# Nanobody variants against an Acinetobacter DUF1311 domain-containing protein

Target, the Acinetobacter DUF1311 protein (possibly a single domain): MEFEKILISKFGLGLLMIVMSNLSYAELVQKLSQTQYDQRLQQYTVQINETKKVLDDPSAKSDAATQKHAFCTRLKVYQQIADMSQANIKLGGANIMLMAANSFLERQKQSFTDSGMTEQVFCAASKVEH

Starting nanobody (VHH), numbered sequentially along the chain: QLQLVESGGGLVQAGGSMRLSCAASGSIIGGKMGWHRQAPGKQRELVAAISGTTPYYDDSVKGRFTISRDNTKNTVYLQMNSLKVEDTAVYYCARFQVDGGRLKGYWGQGTQVTVSS

Predicted complex (target, then binder):
């Protein structure tokens, strides 16, 4: 009981997010109620906001591995917002969120194309050197 | 600020081997390092990349090329075996990292590799 409460807390969201990152594609495209959509969108927004401390703060002194992790997390979460919003396009806010997520994702796709690097190669999981 | 300097290129016969080096002016730990190549009249293409100890290879070089790194020397290597004439290109070392929330590429000046038949 206490461990499950810790798992649901803000610090437990990391473990919940790991479980959610293993969700099947079919679960991301499921039909939701307005309340369920809003709750998932809020959870995604929390994840995006956590990346802002690393990526968007000019005074941040995060190392390259931390910045890479945050950047790739942000890409994944925006894709999840786009997929969820597309599957639930008739719900309030879904069209706006889909447009916003696609705009972000398209800008990043262009950045990868211009660099000759792919998201698959850049964001692939890797072990930390010794 | 980060400087990348390639070395080790030159002329080699088909079937031969060559090792390229890329010395970085700062730490390569935590970054994605890679080798690209550009043949005459072609677009620049990713050849190999390494993050930590995890390599990636383009299909055209798998089994023939090996990327590695020495963090104490801030150096990345590309071992090229069983070289073919179509491997002839300028080879560029690159580091890719996120800076200001954006993907940035930092490039060396390139080293020519010429494979003769």

All structures and binding effects here were predicted by computation, not measured.

## Round 1: p.Val98Trp

Binder Val98, in CDR3, rested against target Gln67, Phe71 and Phe122. With tryptophan there, the binder was predicted to be far looser than the parent, which was kept. No reliable binding arrangement emerged, perhaps because the indole was too bulky for valine's space.

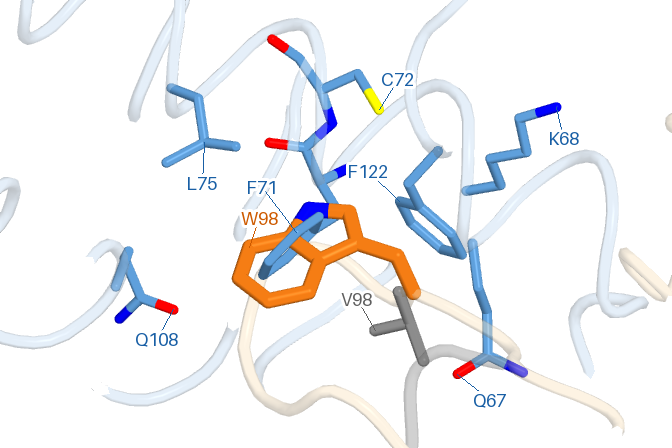
p.Val98Trp overlaid on the parent's pose, with the old side chain gray, the new one orange, and target residues including Gln67, Phe71 and Phe122 blue. Here and below, any dashes link polar atoms that lie close in one sampled model; the discussion ignores those that don't recur across predictions.

## Round 2: p.Phe96Trp

In CDR3, Phe96 touched target Ser115, Met117 and Phe122. Adding p.Phe96Trp was expected to tighten binding, and this variant became the parent. Tryptophan kept those contacts and hydrogen-bonded to the Ser115 backbone, probably benefiting from a ring NH that phenylalanine lacks. Binder Leu103 also gained contact with target Phe71, and binder Trp107 with target Ser115.

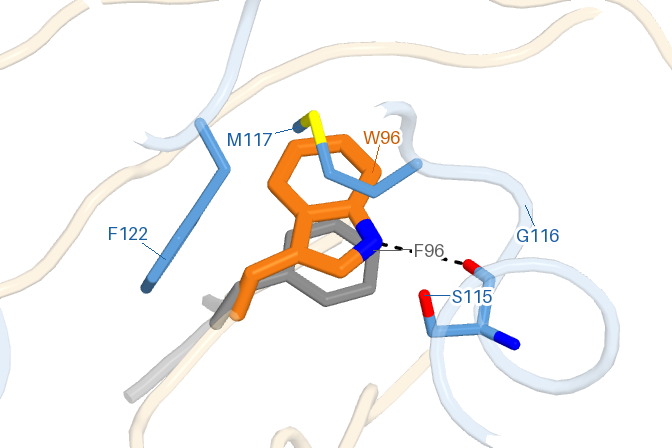
p.Phe96Trp beside target Ser115, Gly116, Met117 and Phe122.

## Round 3: p.Tyr56Leu

Tyr56, in CDR2, lay against target Val121. When the binder took on leucine, its predicted engagement was impaired, so tyrosine stayed. Leucine still reached Val121, so the contacts alone did not explain the loss.

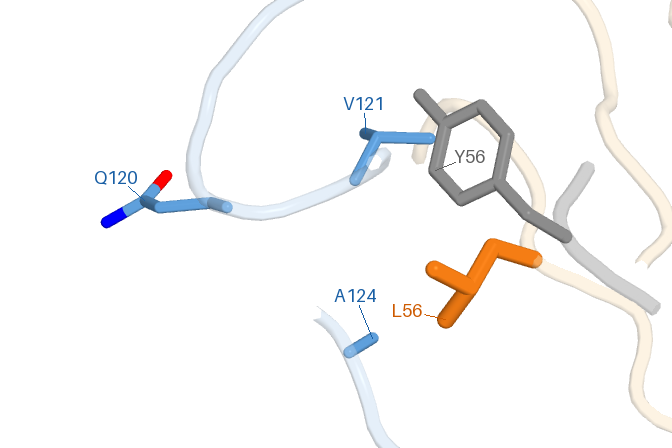
p.Tyr56Leu near target Gln120, Val121 and Ala124.

## Round 4: p.Trp96Ser + p.Leu103Tyr

Both mutations fell in CDR3, where Trp96 held target Ser115, Met117 and Phe122, and Leu103 touched those residues plus Phe71 and Phe112. The modelled binder was looser than the parent, and the pair was dropped.

Binder Ser96 retained only Phe122, while Tyr103 kept leucine's partners, added target Ser111 and hydrogen-bonded to Ser115. Binder His36 lost its packing and hydrogen bond with target Gly116. Removing the indole was a plausible cause, but neither mutation was tested alone.

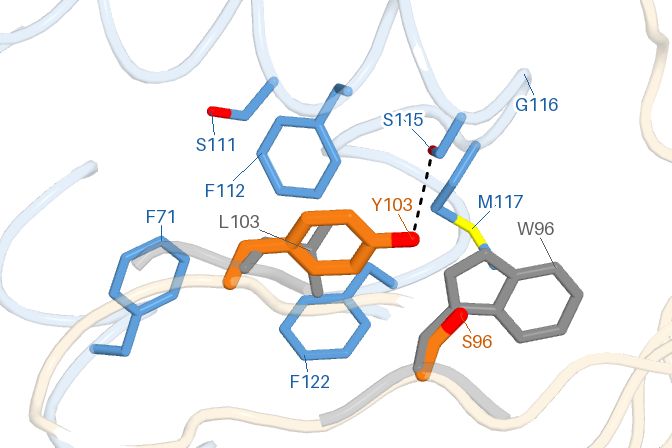
p.Trp96Ser + p.Leu103Tyr among target Phe71, Phe112, Ser115, Met117 and Phe122.

## Round 5: p.Gly31Ala + p.Lys32Arg

In CDR1, Gly31 grazed target Ala64. Binder Lys32 touched target Met117 and Phe122, hydrogen-bonded to the Val121 backbone and sat near the positive Lys68. Adding both mutations made essentially no difference to predicted binding, and neither was kept.

Binder Ala31 remained peripheral. Arg32 bonded to the target backbone at Val121, Phe122 and Ala124, but left Met117 and still put a positive charge near Lys68. Binder Ser51 gained a hydrogen bond to target Ser126, while binder Leu46 lost target Val121. Gains and losses may have cancelled.

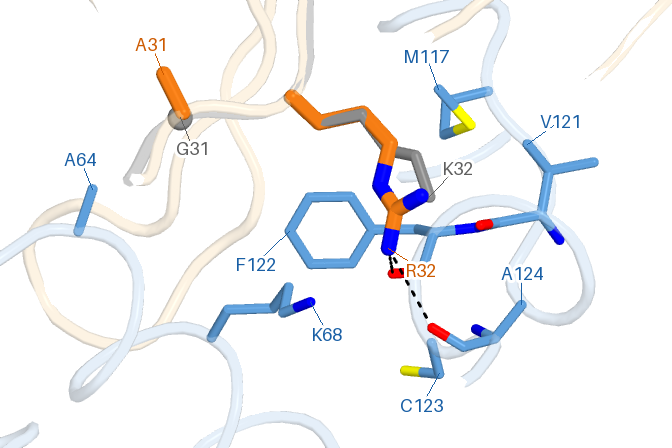
p.Gly31Ala + p.Lys32Arg near target Ala64, Lys68, Val121 and Phe122.

## Round 6: p.Arg102Ala

Arg102, in CDR3, hydrogen-bonded to target Ser111. With alanine in its place, computed engagement was preserved, and the parent was unchanged. Alanine only brushed target Phe71 and Gln108, suggesting that the lost bond had contributed little.

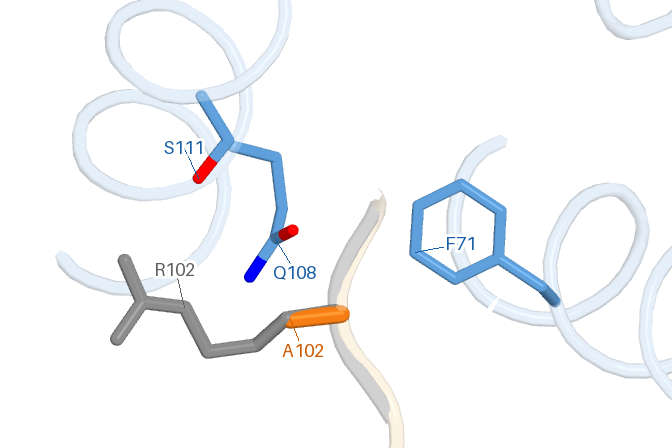
p.Arg102Ala with target Phe71, Gln108 and Ser111.

## Round 7: p.Tyr56Arg

Arginine replaced the binder's Tyr56 ring next to target Val121. The prediction was a looser binder, so the parent stood. Arg56 left Val121 for target Ala124 and a hydrogen bond to the Ala125 backbone. Together with the leucine result, this suggested that a broad aromatic face suited the position.

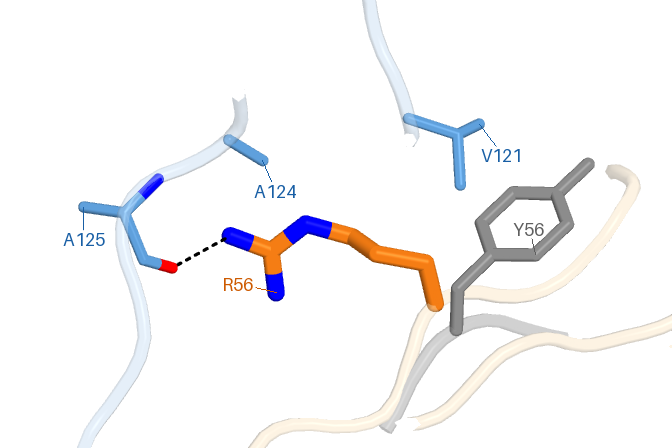
p.Tyr56Arg beside target Val121, Ala124 and Ala125.

## Round 8: p.Gly31Tyr

Lacking a side chain, binder Gly31 scarcely reached target Ala64. Introducing tyrosine was predicted to make binding tighter, and the mutation was carried forward. The ring settled against Ala64, probably covering helix surface that glycine and alanine could not reach, although binder Leu46 lost contact with target Val121.

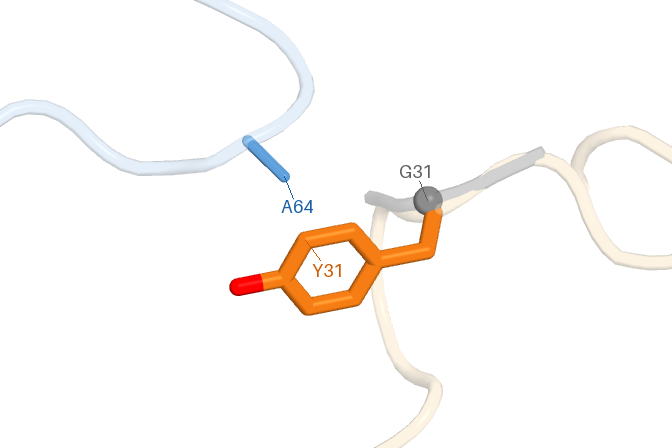
p.Gly31Tyr next to target Ala64.

## Round 9: p.Lys32Met + p.Ser51Gln

Binder Lys32 still touched target Met117 and Phe122 and bonded to the Val121 backbone. It lay close to target Lys68, which hydrogen-bonded to CDR2's Ser51. With both mutations, modelled engagement was enhanced, giving a new parent.

Binder Met32 nestled against target Met117, Val121 and Phe122, and Gln51 leaned on target Lys68. Binder Leu46 regained Val121, while binder Thr54 lost its packing with target Ser126 and its bond to the Lys127 backbone. Trading charge repulsion for hydrophobic contact may have helped, though the credit could not be divided between the mutations.

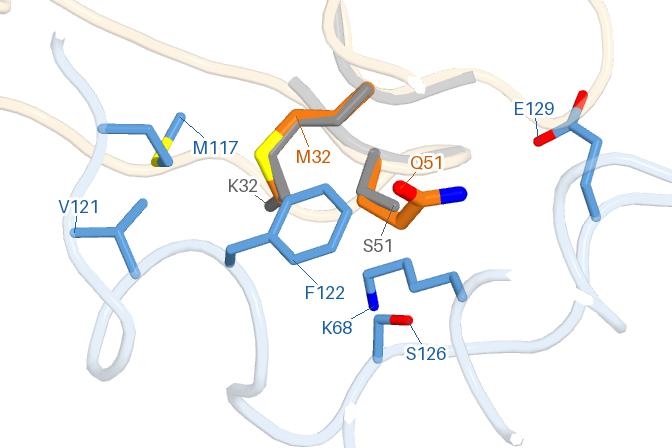
p.Lys32Met + p.Ser51Gln among target Lys68, Met117, Val121 and Phe122.

## Round 10: p.Leu103Gly

Binder Leu103 sat among target Phe71, Phe112, Ser115, Met117 and Phe122. The glycine variant was computed to be far looser than the parent and was discarded. Gly103 made no lasting contact, presumably leaving this largely hydrophobic site unfilled and the loop more flexible.

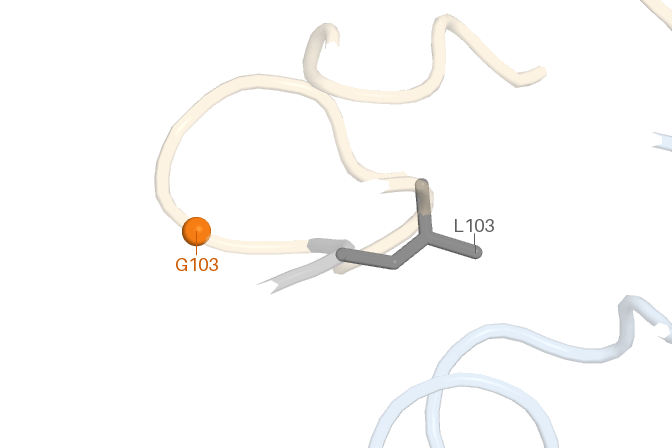
p.Leu103Gly with the parent overlaid on the new pose and no target residue close enough to draw.

## Round 11: p.Val98Trp

This mutation returned in the current parent, whose Val98 still touched target Gln67, Phe71 and Phe122. Adding it was expected to weaken binding, so valine stayed. Tryptophan kept Phe71 and reached target Leu55, hydrogen-bonding to its backbone, but gave up Gln67 and Phe122. Binder Met32 also lost target Val121. The ring apparently could not fit where valine had.

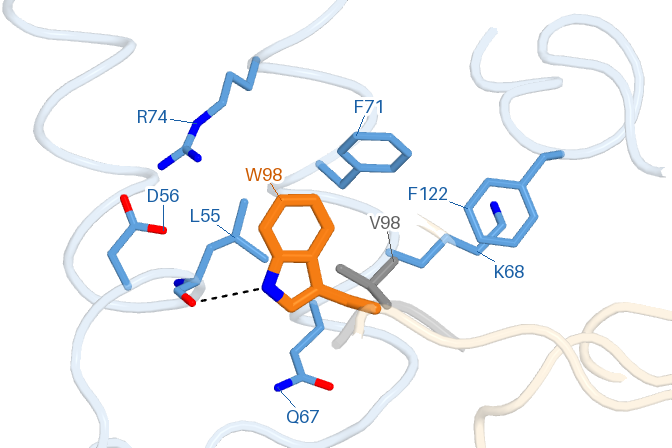
p.Val98Trp near target Leu55, Gln67, Phe71 and Phe122.

## Round 12: p.Trp96Leu

Binder Trp96 bonded to the target's Ser115 backbone and covered Met117 and Phe122. On switching to leucine, predicted engagement was impaired, and the parent was retained. Leucine touched only Met117, probably lacking the reach as well as the hydrogen-bond donor. Binder Gln51 gained a bond to target Lys68, while binder Met32 lost target Val121.

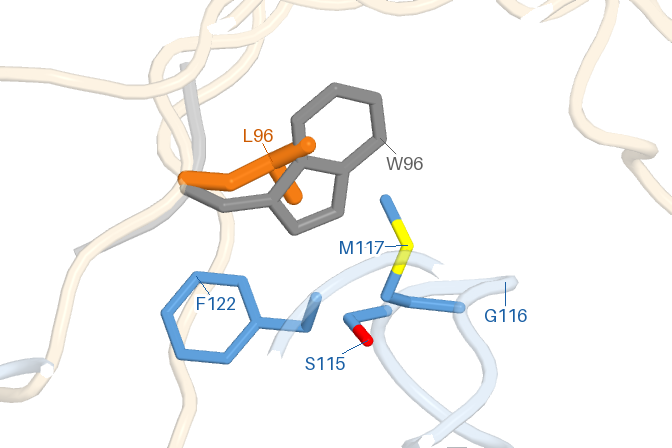
p.Trp96Leu beside target Ser115, Gly116, Met117 and Phe122.

## Round 13: p.Val98Ser + p.Leu103Arg

Binder Val98 and Leu103 shared target Phe71 and Phe122, with valine also touching Gln67, and leucine Phe112, Ser115 and Met117. The double mutant was modelled as much looser than the parent and was set aside.

The binder shifted position. Its Ser98 touched target Ala64 and Gln67 and bonded to the Ala64 and Lys68 backbones, while its Arg103 found no stable partner. Binder Met32 and Trp96 lost target Val121 and Phe122, respectively. Polar side chains probably suited this aromatic patch poorly, though their separate effects were unresolved.

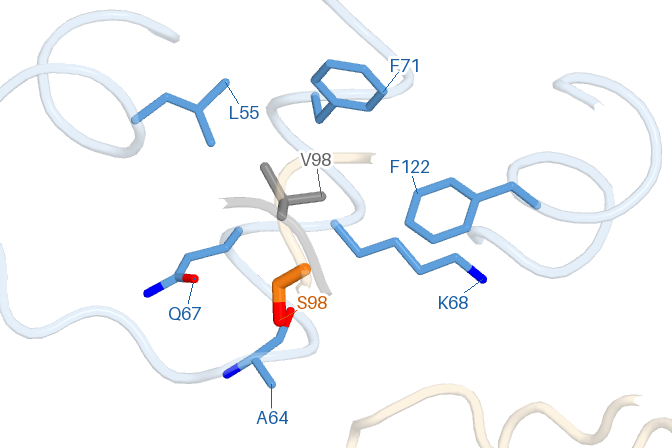
p.Val98Ser with target Ala64, Gln67, Lys68, Phe71 and Phe122.

## Round 14: p.Thr54His

Thr54, in CDR2, only skimmed target Ser126 and Lys127. Introducing histidine left expected binding about the same, and threonine was kept. Histidine merely grazed target Ala125, consistent with a position at the edge of the interface.

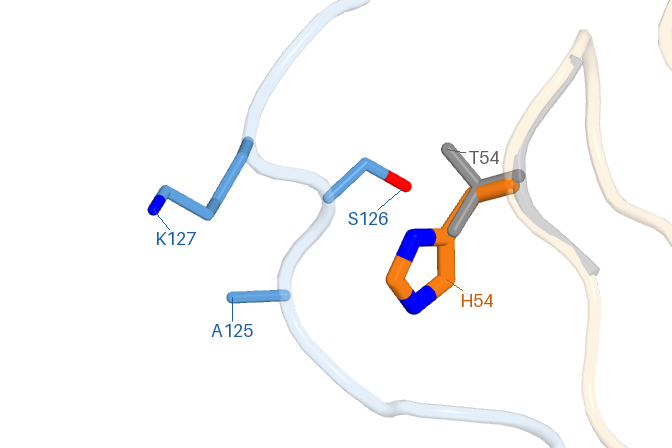
p.Thr54His near target Ala125, Ser126 and Lys127.

## Round 15: p.Trp96Gly

Glycine replaced binder Trp96, which contacted target Met117, Phe122 and the Ser115 backbone. Predicted engagement was severely impaired, and the parent stood. Gly96 hardly reached Met117 or Phe122. Binder His36 lost its bond to target Gly116 and binder Leu46 lost Met117, although binder Trp107 picked up Gly116. The indole likely supported neighbouring contacts as well as its own.

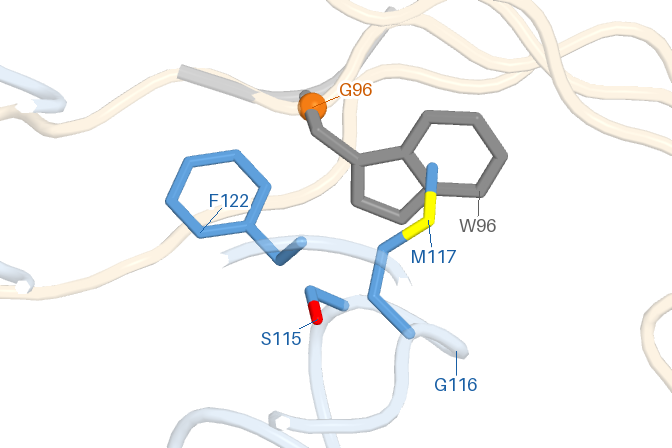
p.Trp96Gly beside target Ser115, Gly116, Met117 and Phe122.

## The resulting design and the target's preferences

The best variant carried p.Gly31Tyr + p.Lys32Met + p.Ser51Gln + p.Phe96Trp. It was predicted to bind far better than the start, with a confidently modelled interface.

Final sequence: QLQLVESGGGLVQAGGSMRLSCAASGSIIGYMMGWHRQAPGKQRELVAAIQGTTPYYDDSVKGRFTISRDNTKNTVYLQMNSLKVEDTAVYYCARWQVDGGRLKGYWGQGTQVTVSS

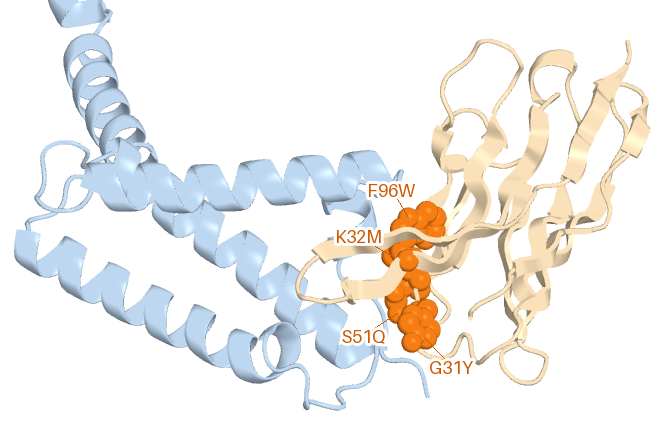
The final complex, with the target pale blue, the binder pale orange and side chains differing from the start as orange spheres.

The predictions favored hydrophobic coverage of target Phe71, Phe112, Met117, Val121 and Phe122. CDR3 supplied the core, with a large, hydrogen-bonding tryptophan at 96, a compact valine at 98 and a nonpolar leucine at 103. Around it, they favored tyrosines at binder positions 31 and 56 and the uncharged Met32 and Gln51 pair near target Lys68. Framework His36 and Leu46 added contacts but were never varied, while binder positions 54 and 102 tolerated the substitutions tried.

On the binder, the predictions argued against shrinking 96, putting a bulky ring at 98, removing the side chain at 103, making 98 and 103 polar together, or trading the ring at 56 for leucine or arginine.